# Minibinder variants against a DUF6922 domain-containing protein

The target is a DUF6922 domain-containing protein from Marinilabiliaceae.

Target sequence: MNTEAAKIRPNVSRRAFWDIDYNTIDWENNSQYLIIKVIERGKLQDLFELIKYYGKEKIKKELIGAQKLPQRTFDFARTYFAVNKEDFQCSISRL

Starting binder sequence: MPKEDAKKIFKALAEVHGGEKEFVDFIRREAKKEGMSLGEVLYMVAKLYLILREDVEDKKEAERRAEETAKFLLELVKQQ

Every structure and every effect on binding described here comes from computation rather than measurement.

## Lys47→Leu and Leu52→Glu

In the starting binder, our first parent sequence, helix 3 places Lys47 against target Phe48, and Leu52 among target Ile51, Lys56, Tyr80 and Phe81. True or false: Lys47→Leu with Leu52→Glu is predicted to outperform the parent sequence.

False: it falls far short, with no reliable bound structure. Placing a charge in a largely hydrophobic patch is a plausible cause.

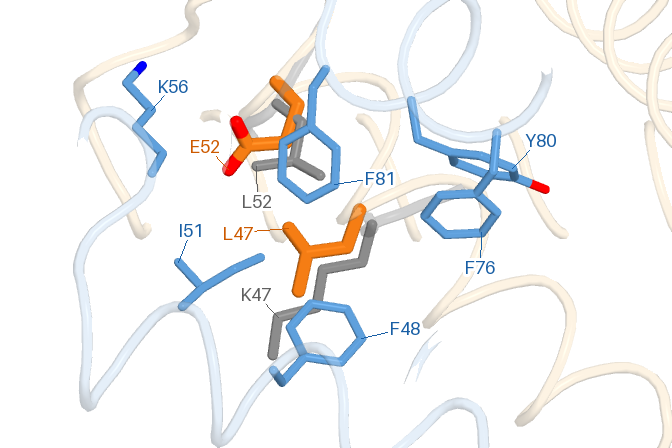
Leu52→Glu and Lys47→Leu, with old side chains in gray, new ones in orange, and target residues, including Phe48, Tyr80 and Phe81, in blue. Here and below, any dashes link polar atoms that lie close in one sampled model; the discussion ignores those that don't recur across predictions.

## Lys33→Glu and Met44→Lys

Binder Lys33, in helix 2, lies against the similarly charged target Arg15, while Met44, in helix 3, touches target Leu44, Gln45 and Phe48. Do Lys33→Glu and Met44→Lys improve binding?

Yes, predicted binding goes up, and this variant becomes the parent sequence. Glu33 forms a salt bridge with Arg15. Lys44 still rests on Leu44 and Phe48 and now hydrogen-bonds to Gln45, while binder Glu30 gains a hydrogen bond to the target's Leu44 backbone. Turning repulsion into attraction probably helps, though either mutation could contribute.

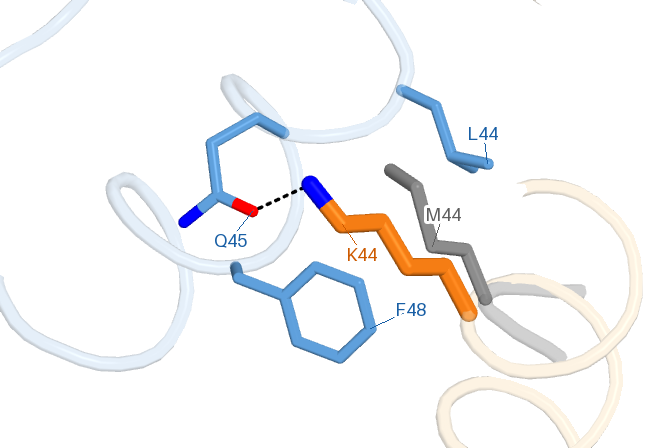
Met44→Lys beside target Leu44, Gln45 and Phe48.

## Val16→His and Glu33→Gln

Val16, in the binder's helix 1, touches target Phe76 and Thr79, and Glu33 pairs with target Arg15. Would a variant with Val16→His and Glu33→Gln bind better or worse than the parent sequence?

Better, by prediction, and both mutations carry forward. His16 adds contact with target Asp75, Gln33 hydrogen-bonds to Arg15, and binder Arg53 gains a hydrogen bond to the backbone of target Arg78. A neutral polar residue at 33 may suffice because binder Glu34 already offers Arg15 a negative charge.

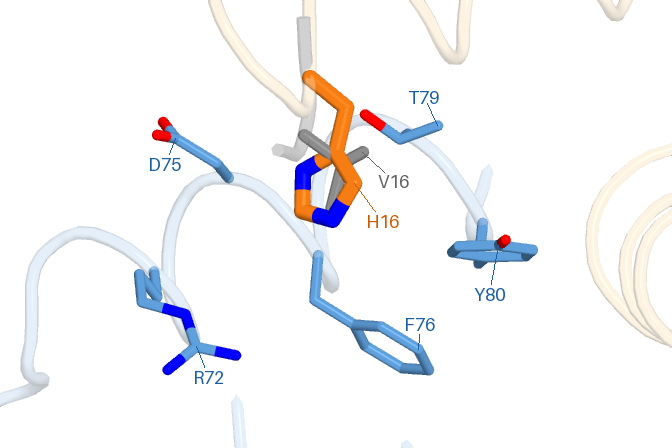
Val16→His near target Asp75, Phe76 and Thr79.

## Lys47→Leu and Leu52→Lys

Binder Lys47 still leans on target Phe48, and Leu52 on target Ile51, Lys56, Tyr80 and Phe81. Which direction does binding move with Lys47→Leu and Leu52→Lys?

Sharply downward in the prediction, which cannot place the binder with confidence. Position 52 may tolerate neither charge, but both charged variants also carry Lys47→Leu, which could be responsible too.

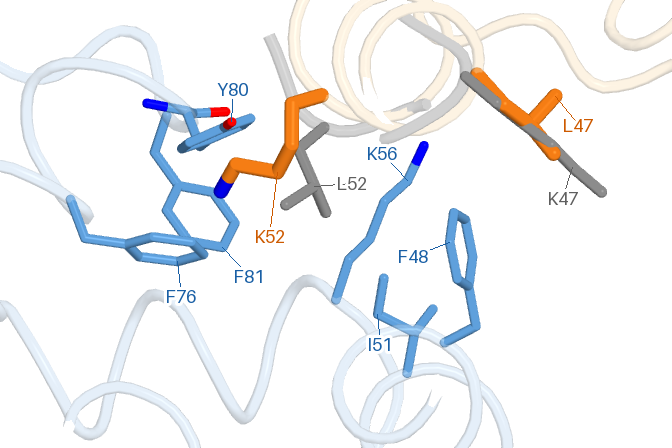
Leu52→Lys and Lys47→Leu overlaid on the parent's pose, near target Phe48, Lys56, Tyr80 and Phe81.

## Leu13→Ile and Lys47→Tyr

Leu13, in the binder's helix 1, contacts target Tyr80, and Lys47 contacts target Phe48. Does the variant with Leu13→Ile and Lys47→Tyr show enhanced affinity?

No, computed affinity is diminished. Both new side chains keep the same partners, but binder Leu48 loses touch with target Leu47. The altered shapes may disturb nearby packing.

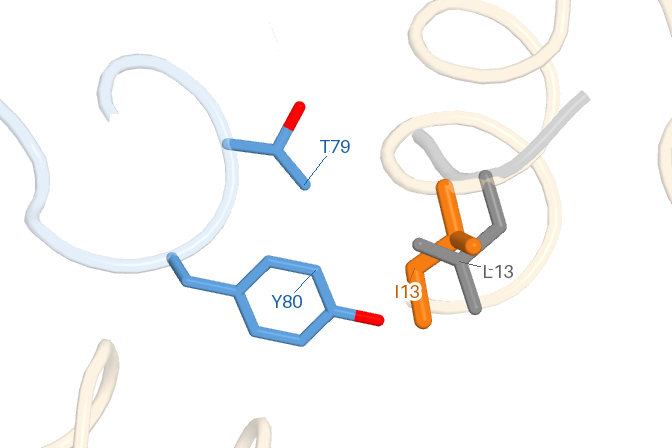
Leu13→Ile beside target Thr79 and Tyr80.

## Ala12→Trp and Leu48→Phe

Binder Ala12, in helix 1, only grazes target Thr79, whereas Leu48, in helix 3, nestles among target Leu47, Phe48, Phe76 and Tyr80. True or false: Ala12→Trp with Leu48→Phe would outperform the parent sequence.

False: it is predicted to bind far worse, and no dependable arrangement emerges. Both mutations add bulk, and a rigid ring may not fit the space that leucine fills.

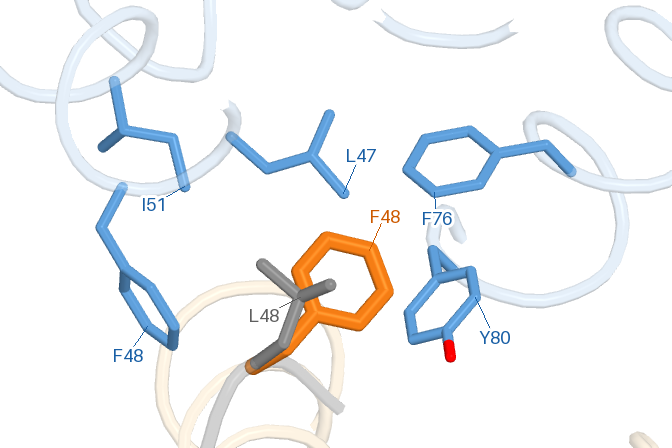
Leu48→Phe overlaid on the parent's pose, among target Leu47, Phe48, Phe76 and Tyr80.

## Glu34→Leu and Ile51→Leu

Binder Glu34, in helix 2, forms salt bridges with target Arg15 and Lys43. The backbone of binder Ile51, in helix 3, hydrogen-bonds to target Lys56. Do Glu34→Leu and Ile51→Leu make the binder hold on better?

No, modelled binding is much worse, and the binder's placement is uncertain. The lost negative charge is the likelier cause, since a backbone hydrogen bond does not in itself require isoleucine.

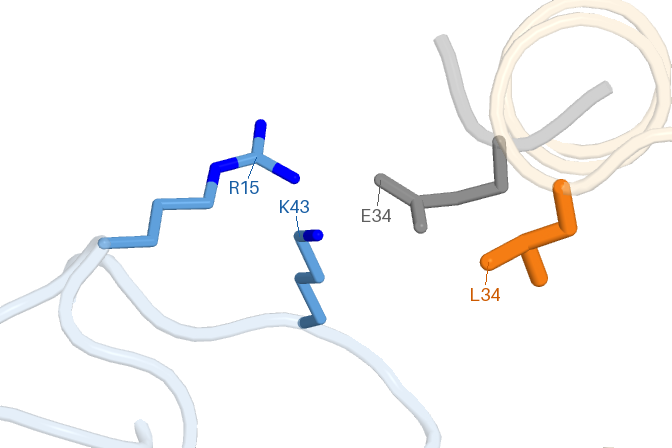
Glu34→Leu beside target Arg15 and Lys43.

## Ala12→His and Gln33→Trp

Binder Ala12 just reaches target Thr79, and Gln33 hydrogen-bonds to target Arg15. Would Ala12→His with Gln33→Trp bind better or worse than the parent sequence?

Worse, according to the prediction. His12 settles against Thr79 and Trp33 against Arg15, but the hydrogen bond is gone. The added packing apparently does not make up for it.

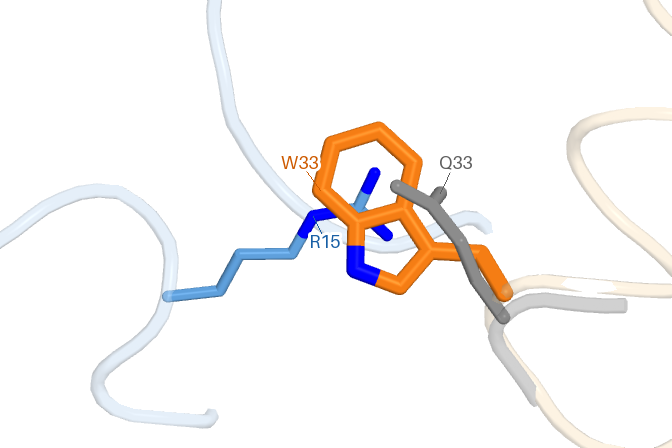
Gln33→Trp beside target Arg15.

## Glu34→Gln and Glu57→Tyr

Binder Glu34 pairs with target Arg15 and Lys43, while Glu57, in a binder loop, brushes target Lys56. Which way does binding move with Glu34→Gln and Glu57→Tyr?

Predicted binding moves steeply downward. Tyr57 now rests on Lys56, but Gln34 hardly reaches either former partner. Glutamine has nearly glutamate's shape without its charge, so this result, like the Leu34 variant, suggests that the charge matters here.

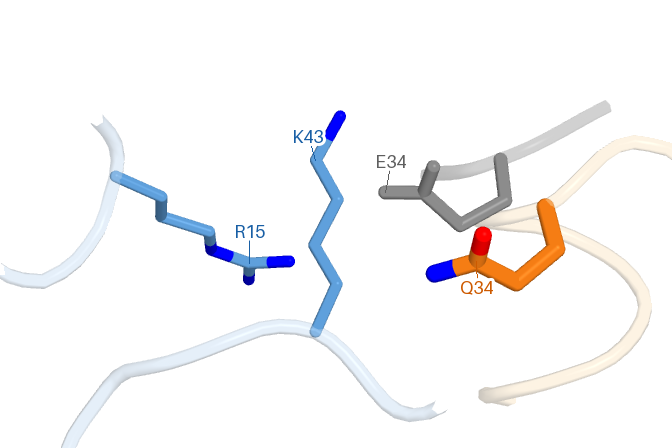
Glu34→Gln with target Arg15 and Lys43.

## Lys47→Ile and Leu48→Tyr

Binder Lys47 and Leu48 both touch target Phe48, and Leu48 also meets target Leu47, Phe76 and Tyr80. Do Lys47→Ile and Leu48→Tyr enhance affinity over the parent sequence?

No, expected affinity is greatly diminished. The binder shifts, both new residues touch target Leu44, and Tyr48 misses Phe48. Binder Leu13 slides from target Tyr80 to Thr79, His16 leaves target Phe76, and Gln33 loses its hydrogen bond to target Arg15. As with phenylalanine, a ring at 48 may be too large for the original fit.

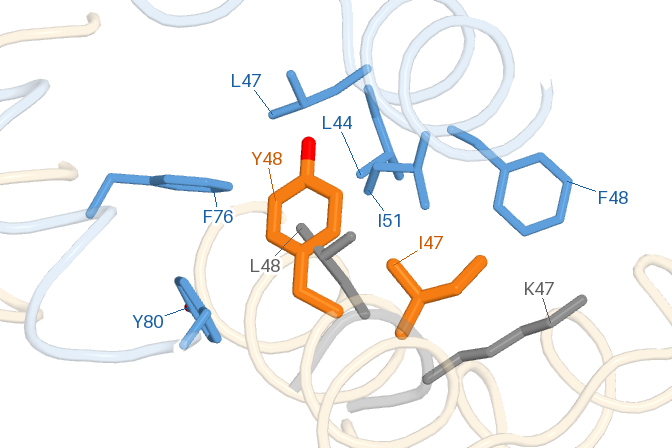
Leu48→Tyr and Lys47→Ile among target Leu44, Leu47, Phe48, Phe76 and Tyr80.

## Gln33→Met and Arg53→Met

Binder Gln33 hydrogen-bonds to target Arg15. Arg53, in the binder's helix 3, donates side-chain hydrogen bonds to the target backbone at Arg78 and Thr79 and lies against target Tyr80 and Ala82. True or false: Gln33→Met with Arg53→Met would beat the parent sequence.

False: its predicted binding is far weaker. Met33 touches Arg15, and Met53 keeps the packing and a backbone-to-backbone hydrogen bond with Tyr80. The side-chain hydrogen bonds vanish at both positions, which probably explains the drop.

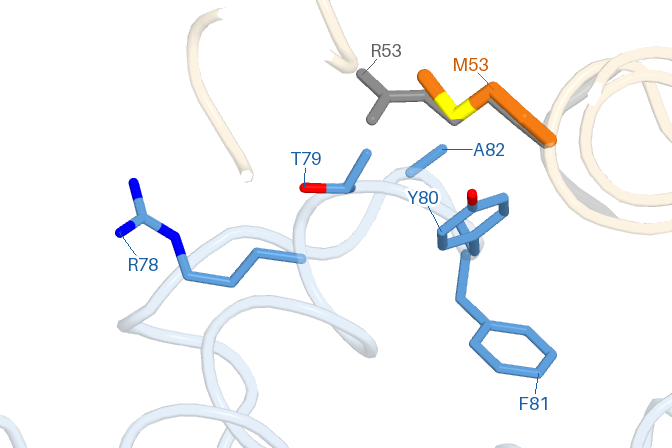
Arg53→Met beside the target stretch from Arg78 to Ala82.

## Glu30→Leu and Arg53→Trp

Binder Glu30, in helix 2, forms a salt bridge with target Arg15, and Arg53 grips the target backbone from Arg78 to Tyr80. Do Glu30→Leu and Arg53→Trp improve binding?

No, computed binding is far worse, with no trustworthy complex to inspect. Leucine cannot form the salt bridge, and tryptophan is unlikely to reproduce arginine's hydrogen bonds, so either could be at fault.

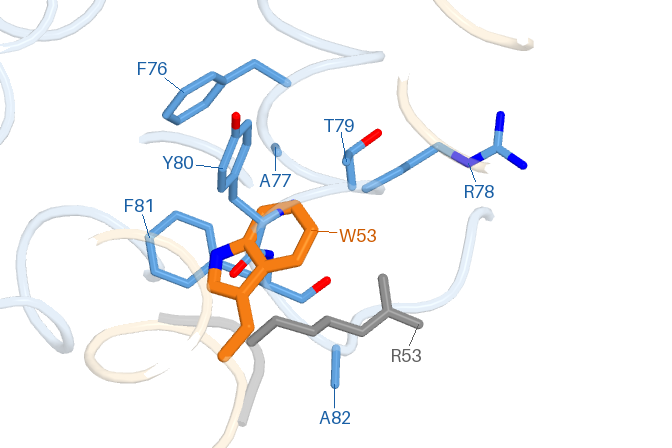
Arg53→Trp overlaid on the parent's pose, beside target Phe76 through Ala82.

## Leu13→Asn and His16→Val

In the binder's helix 1, Leu13 rests on target Tyr80, and His16 on target Asp75, Phe76 and Thr79. Would Leu13→Asn with His16→Val bind better or worse than the parent sequence?

Better, in the prediction, making this the new parent sequence. Asn13 stays against Tyr80 and adds a hydrogen bond to it. The restored Val16 touches Phe76 and Thr79, while binder Arg53 gives up its bond to target Arg78. The new hydrogen bond plausibly outweighs the lost contacts, though neither mutation is tested alone.

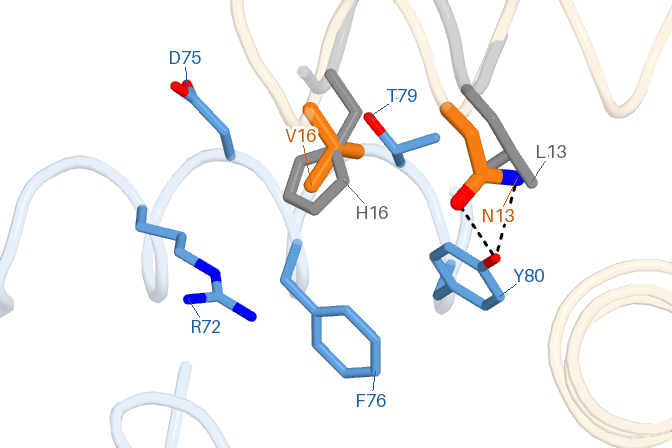
His16→Val and Leu13→Asn near target Asp75, Phe76, Thr79 and Tyr80.

## Lys47→Val and Leu52→Phe

Binder Lys47 lies on target Phe48, and Leu52 sits among target Ile51, Lys56, Tyr80 and Phe81. In which direction do Lys47→Val and Leu52→Phe move binding?

Far downward, as modelled. Phe52 keeps the same partners and Val47 adds target Leu44, but the binder shifts. Its Asn13 loses Tyr80 entirely, and its Val16 trades target Phe76 for Asp75 and Arg78. Position 52 may need leucine's size as well as its hydrophobicity, although Val47 could also drive the shift.

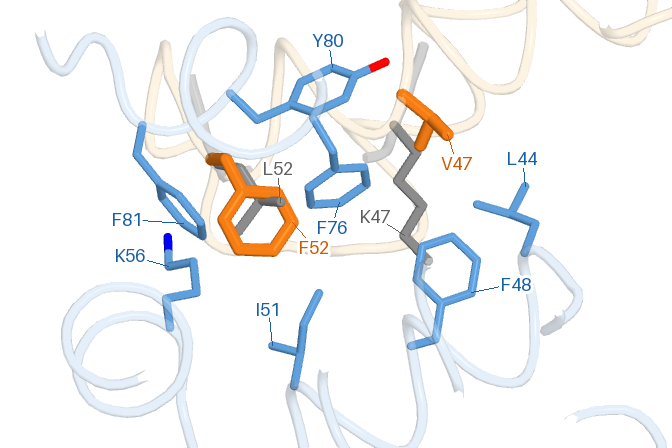
Leu52→Phe and Lys47→Val near target Leu44, Phe48, Tyr80 and Phe81.

## Glu15→Lys and Val45→Ala

Binder Glu15, in helix 1, skims target Thr79, and Val45, in helix 3, presses on target Leu44. Does the variant with Glu15→Lys and Val45→Ala show enhanced affinity?

No, predicted affinity is reduced. Lys15 brings a positive charge near target Arg78, and Ala45 scarcely reaches Leu44. Packing also lapses between binder Asn13 and target Tyr80, and between binder Leu48 and target Phe76. Repulsion and a looser fit may both contribute.

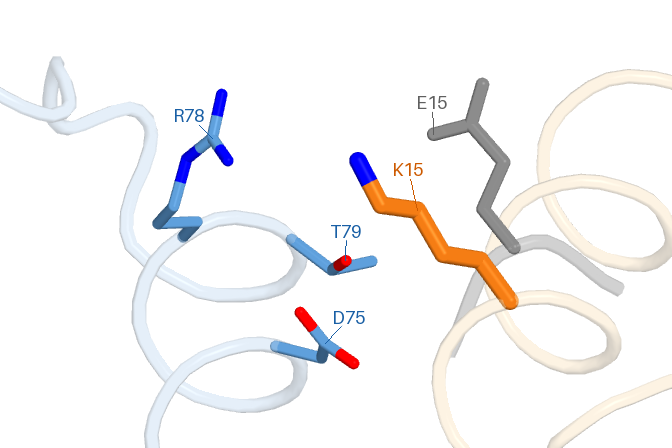
Glu15→Lys near target Asp75, Arg78 and Thr79.

## Asn13→Leu and Tyr49→Phe

Binder Asn13 and Tyr49, the latter in helix 3, both touch target Tyr80, and Asn13 also hydrogen-bonds to it. True or false: Asn13→Leu with Tyr49→Phe would outperform the parent sequence.

False: it is expected to underperform. Both new residues touch Tyr80, but the hydrogen bond disappears, and binder Val16 and Leu48 lose contact with target Phe76. This fits a useful role for Asn13, though removing Tyr49's hydroxyl may matter too.

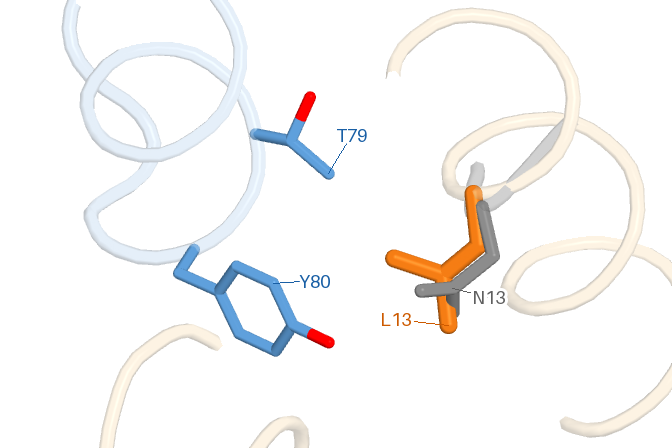
Asn13→Leu beside target Thr79 and Tyr80.

## What this target wants from a binder

The best design overall is the variant made with Leu13→Asn and His16→Val. It differs from the start by Leu13→Asn, Lys33→Gln and Met44→Lys, and is predicted to bind far better, with a confidently modelled interface.

Final binder sequence: MPKEDAKKIFKANAEVHGGEKEFVDFIRREAKQEGMSLGEVLYKVAKLYLILREDVEDKKEAERRAEETAKFLLELVKQQ

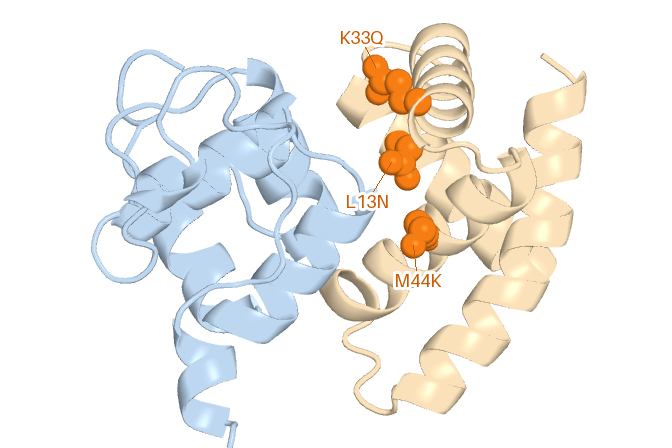
The final complex, with the target in pale blue, the binder in pale orange, and side chains that differ from the start as orange spheres.

The predictions favor a hydrophobic center on binder helix 3, with leucines at 48 and 52 covering the patch around target Phe48, Phe76, Tyr80 and Phe81, supported by binder Val45 and Tyr49. Lysines at 44 and 47 offer long chains that lie against target Phe48, with Lys44 also hydrogen-bonding to target Gln45.

Around that center, they favor polar partners. Binder Glu30 and Glu34 supply negative charge to the site formed by target Arg15 and Lys43, and Gln33 adds a hydrogen bond there. Binder Arg53 bonds to the target backbone, Asp55 pairs with target Lys56, and Asn13 bonds to target Tyr80, with a compact Val16 packed nearby.

The predictions argue against aromatic rings at binder positions 48 and 52, a charge at 52, a neutral residue at 34, and hydrophobic replacements at 30, 33, 47 or 53. They also disfavor lysine at 15 combined with alanine at 45. Because every variant pairs two mutations, each preference at a single position remains an inference.